# Side-chain replacements in a nanobody against the RCK N-terminal domain of human potassium channel subfamily U member 1

Target domain: KKFIVVCGNITVDSVTAFLRNFLRDKSGEINTEIVFLGETPPSLELETIFKCYLAYTTFISGSAMKWEDLRRVAVESAEACLIIANPLCSDSHAEDISNIMRVLSIKNYDSTTRIIIQILQSHNKVYLPKIPSWNWDTGDNII

Starting nanobody: ELQLVESGGGLVQAGGSLTVSCAASGDVFSINYMGWSRQAPGKERELVAEISSSGKTNYADTVKGRFTISRDNAKNTLYLQMNSLKPEDTAMYYCAAITTKLPADYDHWGQGTQVTVSG

Structure prediction before any mutation:
């Protein structure tokens, strides 16, 4: 069964926005599941959202910085791993660096995982191609 | 239903080597990962090494460079080669398998085989 992993900023707002866009692109049958990897327990509101989409979503508590949690979500078997940034953070540079470190962690665990990452400050995008296993041609991308 | 049976444990002197084995039988096609965990008296169980169906391996930092996990797919047997053994490696060693897709947590366990490192 196909799935994608979504990590980084897992909140009611980010999950709702993601699911809205994900479901809008379907034309009939949804064959791709979404695994959210979040470092904090979901709020009651977020749990309610996951229950409404139980057929398509799974929440797993953990960090993309820990190989054990990347294994628990089977990131090496995912179609892609999406890293969501927090646009309301107080320090956009620190947020980007943290997410770039998540890319490093994932690529160190499995060099072939396709990663799509949100970067808040354009000048920080230059660090991604310097990651040895980063590969635009196989679908690694910045959004 | 999946069954896991460990063997090969025993007493070994510090600096020595030992291989433990785990035979899997039953519903072996459901296995996504196999691994070894250990538990010393009074300690929590800790993952030592694991291997996926595709051959990807992960090791605990405390055993890197000394232990090697492997599996023989034809025999459905998992191995842990333990070299340069220390008294701190003394523990009950459990074979385990992950058969669920997500979350990928160990859901089948063997009965364990005792490894005791003297000296």
């Amino acid at each position: 069964k196909k799935f994608i992993v979504v990590c980084g900023n897992i909140t009611v707002d980010s999950v709702t926005a993601f699911l809205r866009n994900f479901l809008r692109d379907k034309s009939g049958e949804i064959n791709t599941e979404i695994v959210f990897l979040g470092e904090t327990p979901p709020s009651l509101e977020l749990e309610t959202i996951f229950k409404c989409y139980l057929a398509y979503t799974t929440f797993i508590s953990g960090s993309a910085m820990k190989w054990e949690d990347l294994r628990r979500v089977a990131v090496e078997s995912a179609e892609a791993c999406l890293i969501i940034a927090n646009p309301l953070c107080s320090d956009s540079h620190a947020e980007d660096i943290s997410n770039i470190m998540r890319v490093l962690s994932i690529k160190n665990y499995d060099s072939t995982t396709r990663i799509i990452i949100q970067i808040l400050q354009s000048h920080n995008k230059v660090y991604l191609p310097k990651i040895p296993s980063w590969n635009w041609d196989t679908g690694d991308n910045i959004i | 239903e999946l069954q896991l049976v460990e063997s090969g444990g025993g007493l070994v002197q510090a600096g020595g080597s030992l291989t433990v084995s785990c035979a899997a039988s039953g519903d072996v096609f459901s296995i996504n990962y196999m691994g070894w965990s250990r538990q010393a008296p009074g300690k929590e169980r800790e993952l030592v090494a694991e291997i996926s169906s595709s051959g990807k391996t992960n090791y605990a930092d405390t055993v890197k460079g000394r232990f090697t996990i492997s599996r023989d797919n034809a025999k459905n047997t998992l191995y842990l080669q333990m070299n340069s053994l220390k008294p701190e490696d003394t523990a009950m060693y459990y074979c385990a398998a992950i058969t669920t897709k997500l979350p990928a947590d160990y859901d089948h366990w063997g009965q364990g085989t005792q490894v005791t490192v003297s000296g």

The site combines target helix residues, including W67, R71, R72, V73, E76 and Y109, with a strand surface around F3, E33, V35 and I60. In the starting binder, CDR1 meets R71 and E76, CDR2 covers W67, R71 and Y109, and framework residue L47 also rests on W67. CDR3 runs along R71 and R72 and reaches the strands. Numbering is sequential along each chain and follows no antibody scheme.

All structures and binding outcomes here are computed predictions, not measurements. Each mutant is made from, and compared with, the best design so far, called the incumbent.

## T99K, L102R, P103L and A104T

The first mutant alters four CDR3 residues. Binder T99 has no steady partner, L102 lies against target F3 and V73, and P103 against I60. Binder A104 touches R72 and makes backbone hydrogen bonds to R71 and R72.

Predicted affinity falls sharply, and the starting design remains the incumbent. The mutant cannot be placed reliably on the target, so neither a contact nor a single replacement can be blamed.

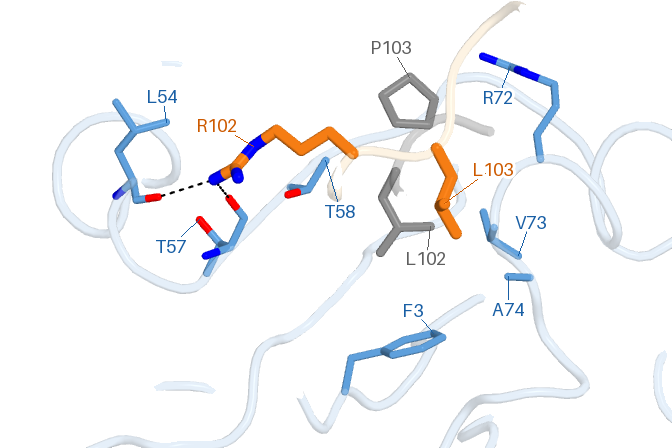
Binder L102R and P103L, with old side chains in gray and new ones in orange, near target residues in blue, including F3, R72 and V73. These views use one predicted model apiece and draw its polar contacts as dashes; the text follows the consensus of the predictions, so the two can differ.

## K56F, N58I, A104Y and D105Q

In CDR2, binder K56 touches target Y109 and hydrogen-bonds to its backbone, while N58 rests on W67. In CDR3, A104 holds target R71 and R72 through its backbone, and D105 forms a salt bridge with R72.

Together, these replacements are predicted to be very harmful and are discarded. No dependable binding geometry emerges. Crowding at position 104 or loss of the salt bridge could contribute, but neither is tested alone.

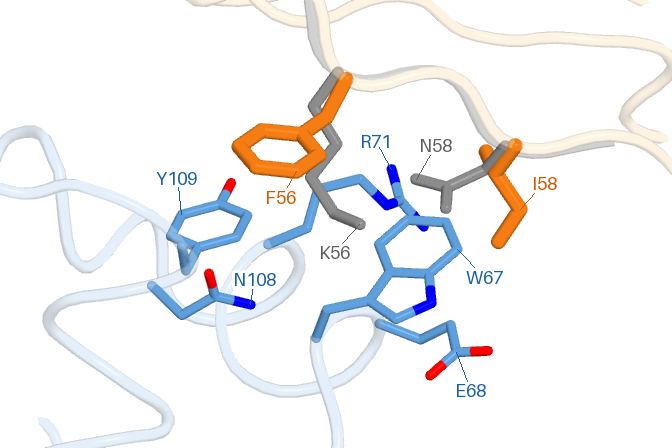
N58I and K56F, with the old binder overlaid on the new pose, near target W67, E68, R71, N108 and Y109.

## K56M

Methionine replaces the CDR2 lysine that lies against target Y109 and bonds to its backbone.

Predicted affinity rises greatly, and this mutant becomes the incumbent. M56 keeps the contact with Y109 without the hydrogen bond, and binder A104 now also leans on target R71. A flexible, uncharged side chain may cover the aromatic ring without the cost of stripping water from a charge.

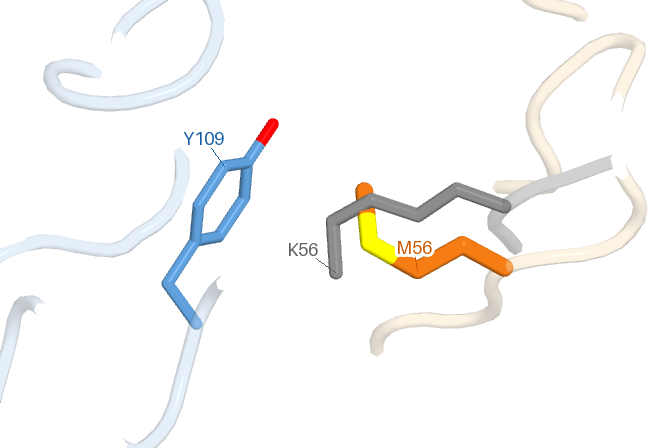
Binder K56M beside target Y109.

## L102R in the M56 background

Binder L102, in CDR3, sits on a hydrophobic patch of target F3, V35 and V73. Here it alone is changed, to arginine.

The replacement is predicted to be harmful, and leucine stays. R102 still touches F3 and V73 and gains a salt bridge with E33, but it no longer reaches V35. Binder Y33 also loses a hydrogen bond to target Y109, and A104 its packing on R71. In this loop, the new ion pair apparently does not repay those losses.

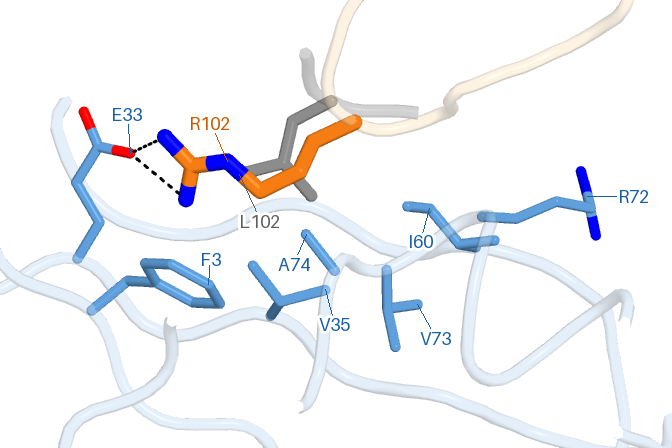
Binder L102R among target residues including F3, E33, V35 and V73.

## Y33H, M56K, I98L and A104G

This mutant changes all three CDRs and restores lysine at position 56. Binder Y33 lies against target R71 and hydrogen-bonds to E76 and Y109. Binder M56 touches Y109, I98 touches R71, and A104 both packs against and bonds to R71 and R72.

The combination is predicted to be helpful, and all four replacements are carried forward. H33 retains the bond to E76, K56 touches Y109 and bonds to the backbone of target N108, and L98 only grazes R71. G104 preserves both backbone hydrogen bonds. Elsewhere, binder Y59 gains a backbone bond to W67, and P103 picks up F3 and V35 as L102 releases V35 and V73.

Glycine's flexibility may let CDR3 resettle with proline on the hydrophobic patch, although no single replacement can be credited. Given the earlier gain from methionine, the improvement may even come despite the restored lysine.

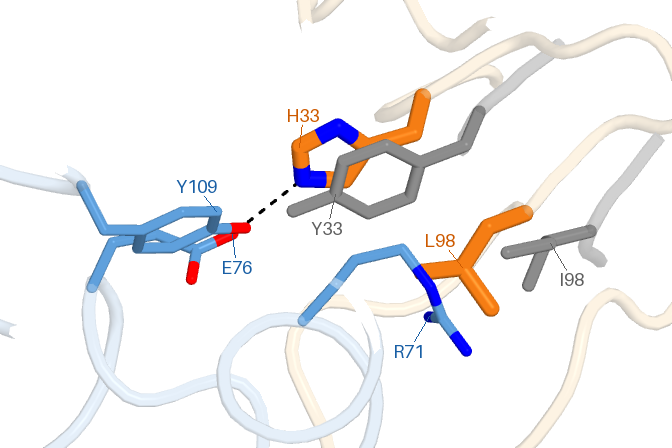
Binder Y33H and I98L with target R71, E76 and Y109.

## E50W, L98E, K101A and L102E

Binder E50, in CDR2, contacts target W67 and R71 and forms a salt bridge with the latter. In CDR3, L98 grazes R71, K101 brushes F3, A74 and S77, and L102 rests on F3.

A steep fall in predicted affinity leaves the incumbent in place. The modelled complex is too uncertain to assign contacts. Removing the acidic partner of R71 is one plausible cause, confounded here by the other replacements.

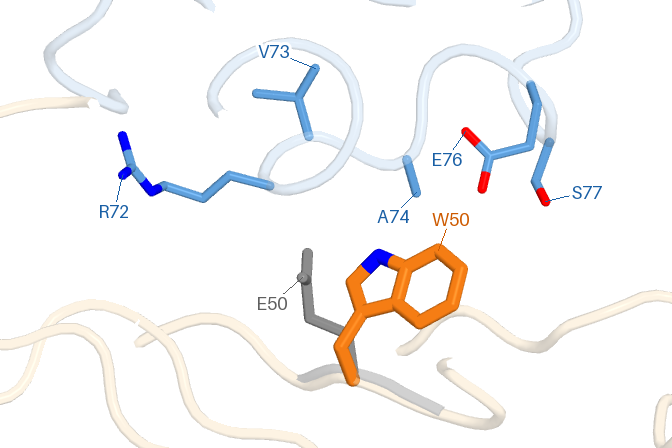
E50W, with the old binder overlaid on the new pose, near target R72, V73, A74, E76 and S77.

## Y59I

Isoleucine replaces binder Y59, a CDR2 residue whose backbone hydrogen-bonds to target W67.

The change is predicted to be harmless but brings no gain, so it is not kept. I59 has no lasting target contact. Binder L47 moves from target W67 to E68, H33 takes over from K56 against Y109, and G104 loses its bond to R71. These gains and losses may roughly cancel.

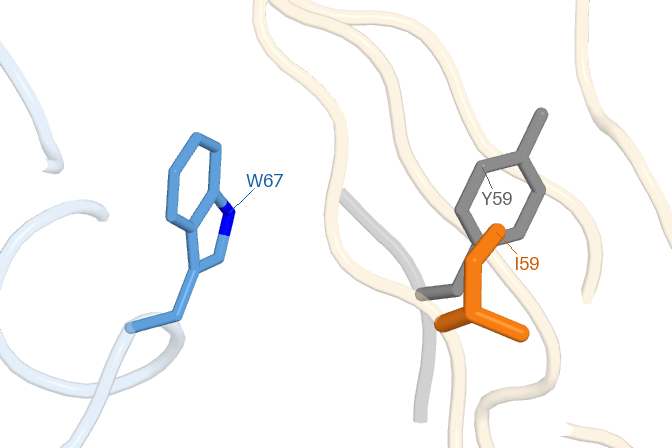
Binder Y59I beside target W67.

## L102E

Glutamate alone replaces the CDR3 leucine, which in the incumbent lies against target F3.

Predicted affinity falls, and the mutant is set aside. E102 only skims target K1, F3 and A74. Binder H33 and L98 gain contacts, but L47 and Y59 lose theirs with W67, and K56 leaves Y109. A short acidic side chain probably covers F3 poorly and may be repelled by nearby target E33.

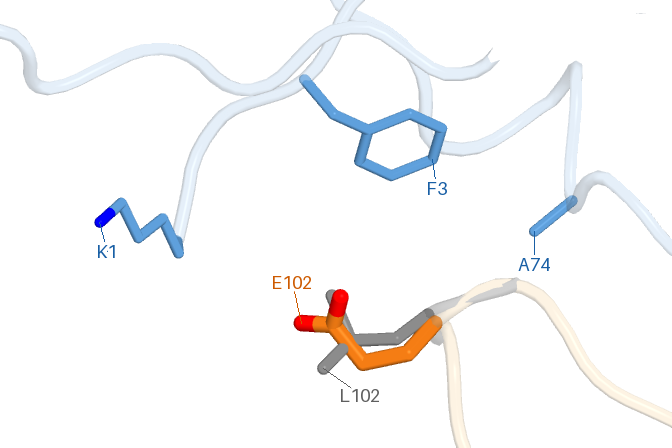
Binder L102E with target K1, F3 and A74.

## Y59M

Binder Y59, with its backbone bond to target W67, now becomes methionine.

Predicted affinity is essentially unchanged, and tyrosine is retained. M59 makes only glancing contact with W67, while binder L98 replaces Y106 against target R71. Together with Y59I, this suggests that neither the ring nor the backbone bond at position 59 is essential.

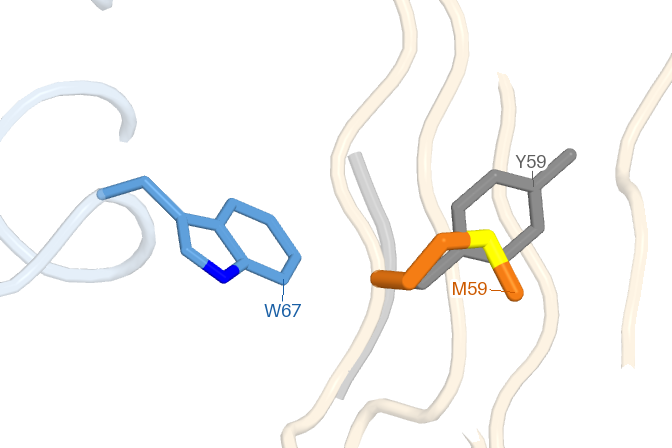
Binder Y59M beside target W67.

## T100S

This replacement removes a methyl group from binder T100, a CDR3 residue with no steady target partner.

It is predicted to be harmless, without benefit, and the incumbent stands. S100 likewise makes no persistent contact, which probably explains the tolerance. Binder D105 switches its salt bridge from target R72 to R71, and K56 loses its packing against Y109.

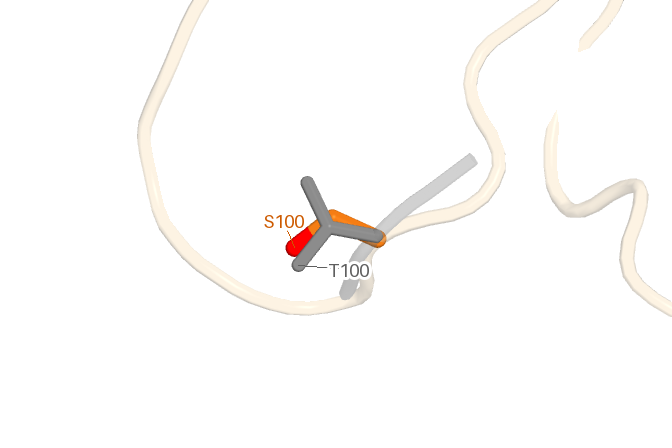
Binder T100S, with no target residue close enough to be drawn.

## N58M

A longer, nonpolar methionine replaces binder N58, which rests on target W67 from CDR2.

Predicted affinity holds about level, so asparagine stays. M58 spans W67 and Y109, and binder L47, E50 and K101 gain contacts with target E68, Y109 and S77, respectively. Binder L102, however, leaves F3, which may offset the additions. More contacts need not mean a better design.

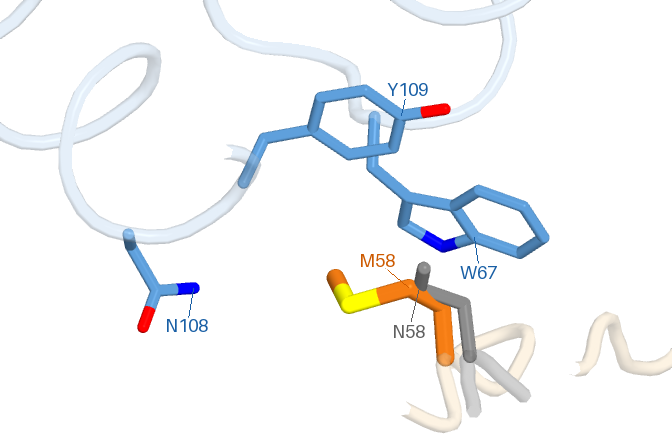
Binder N58M with target W67, N108 and Y109.

## L102R in the H33, K56, L98 and G104 background

Arginine again replaces binder L102. This time the leucine touches only target F3, and neighboring P103 covers V35.

Predicted affinity rises slightly, making this mutant the incumbent. R102 forms a salt bridge with target E33 and a hydrogen bond to the backbone of K1. The same replacement is predicted to be harmful when leucine covers F3, V35 and V73. With proline now doing much of that work, position 102 appears free to reach the polar rim of the patch.

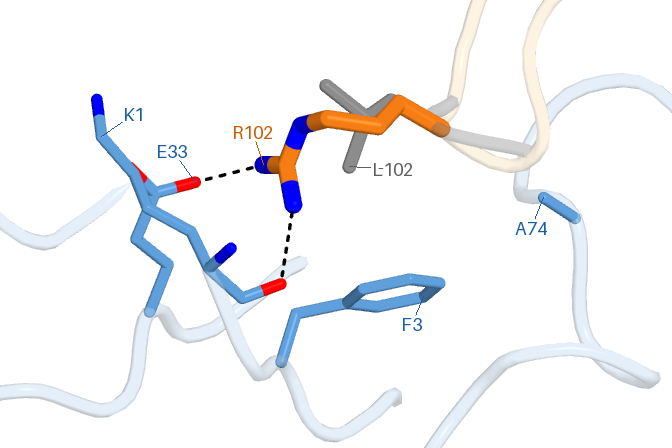
Binder L102R with target K1, F3, E33 and A74.

## R102W

Tryptophan replaces the CDR3 arginine that engages target E33 and the K1 backbone.

This replacement is predicted to be harmful, and arginine is kept. W102 spreads over target K1, K2, F3 and E33 but makes neither polar interaction. Among other shifts, binder P103 loses V35 and H33 loses R71. The bulky ring seems a poor match for this charged rim and may disturb the proline.

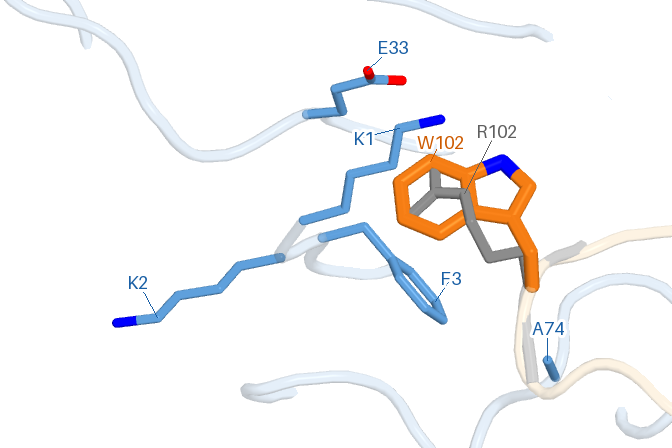
Binder R102W with target K1, K2, F3, E33 and A74.

## E50V

Valine replaces binder E50, the CDR2 glutamate that lies against target W67 and R71 and pairs with the arginine's charge.

Predicted affinity falls heavily, and the incumbent is unchanged. V50 touches W67 but not R71. Binder H33 also loses R71, and K56 trades N108 and Y109 for a salt bridge with target D110. The glutamate probably neutralizes R71 and holds it for neighboring residues, a reading consistent with the mutant containing E50W.

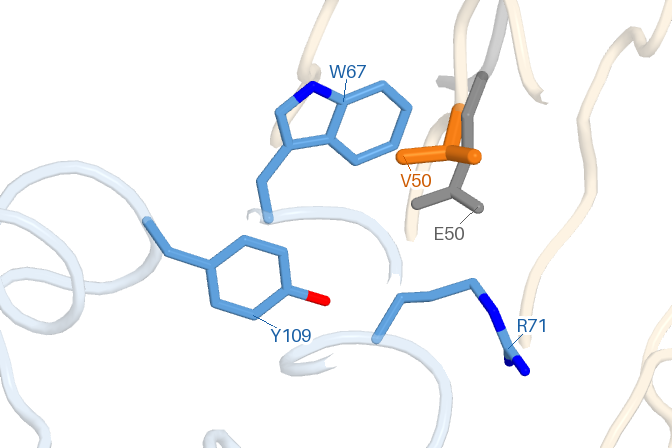
Binder E50V with target W67, R71 and Y109.

## The design carrying Y33H, I98L, L102R and A104G

The best design overall comes from the second single L102R mutant, with position 56 back at its original lysine. Its predicted affinity is far above that of the starting nanobody, and its interface is modelled with confidence.

Final nanobody: ELQLVESGGGLVQAGGSLTVSCAASGDVFSINHMGWSRQAPGKERELVAEISSSGKTNYADTVKGRFTISRDNAKNTLYLQMNSLKPEDTAMYYCAALTTKRPGDYDHWGQGTQVTVSG

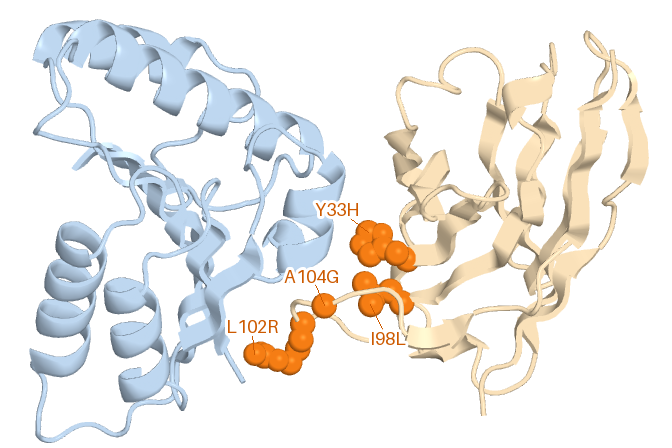
The whole final complex, with the target in pale blue, the binder in pale orange and side chains that differ from the start as orange spheres.

The predictions favor a binder organized around target R71 and R72. Glutamate at binder position 50 pairs with R71 and has the clearest support from a single replacement. Binder H33 and Y106 also lie against that arginine, with H33 bonding to E76, while D105 pairs with R72. A small residue at 104, glycine or alanine, bonds to both arginines through its backbone. Larger residues there appear only in strongly disfavored combinations, so their individual cost is unknown.

On one flank, target F3, V35 and V73 favor nonpolar cover, supplied here by binder P103. With that in place, arginine at 102 adds a slight predicted benefit near E33. On the other, binder L47 and N58 cover target W67, and a long, flexible side chain at 56 meets Y109. Methionine is strongly favored over lysine there in the starting background but is untested in the final one. Positions 58, 59 and 100 tolerate the single replacements tried.

The predictions argue against removing the acid at 50, placing glutamate or tryptophan at 102, or giving up leucine at 102 while it still provides the main cover for the hydrophobic patch.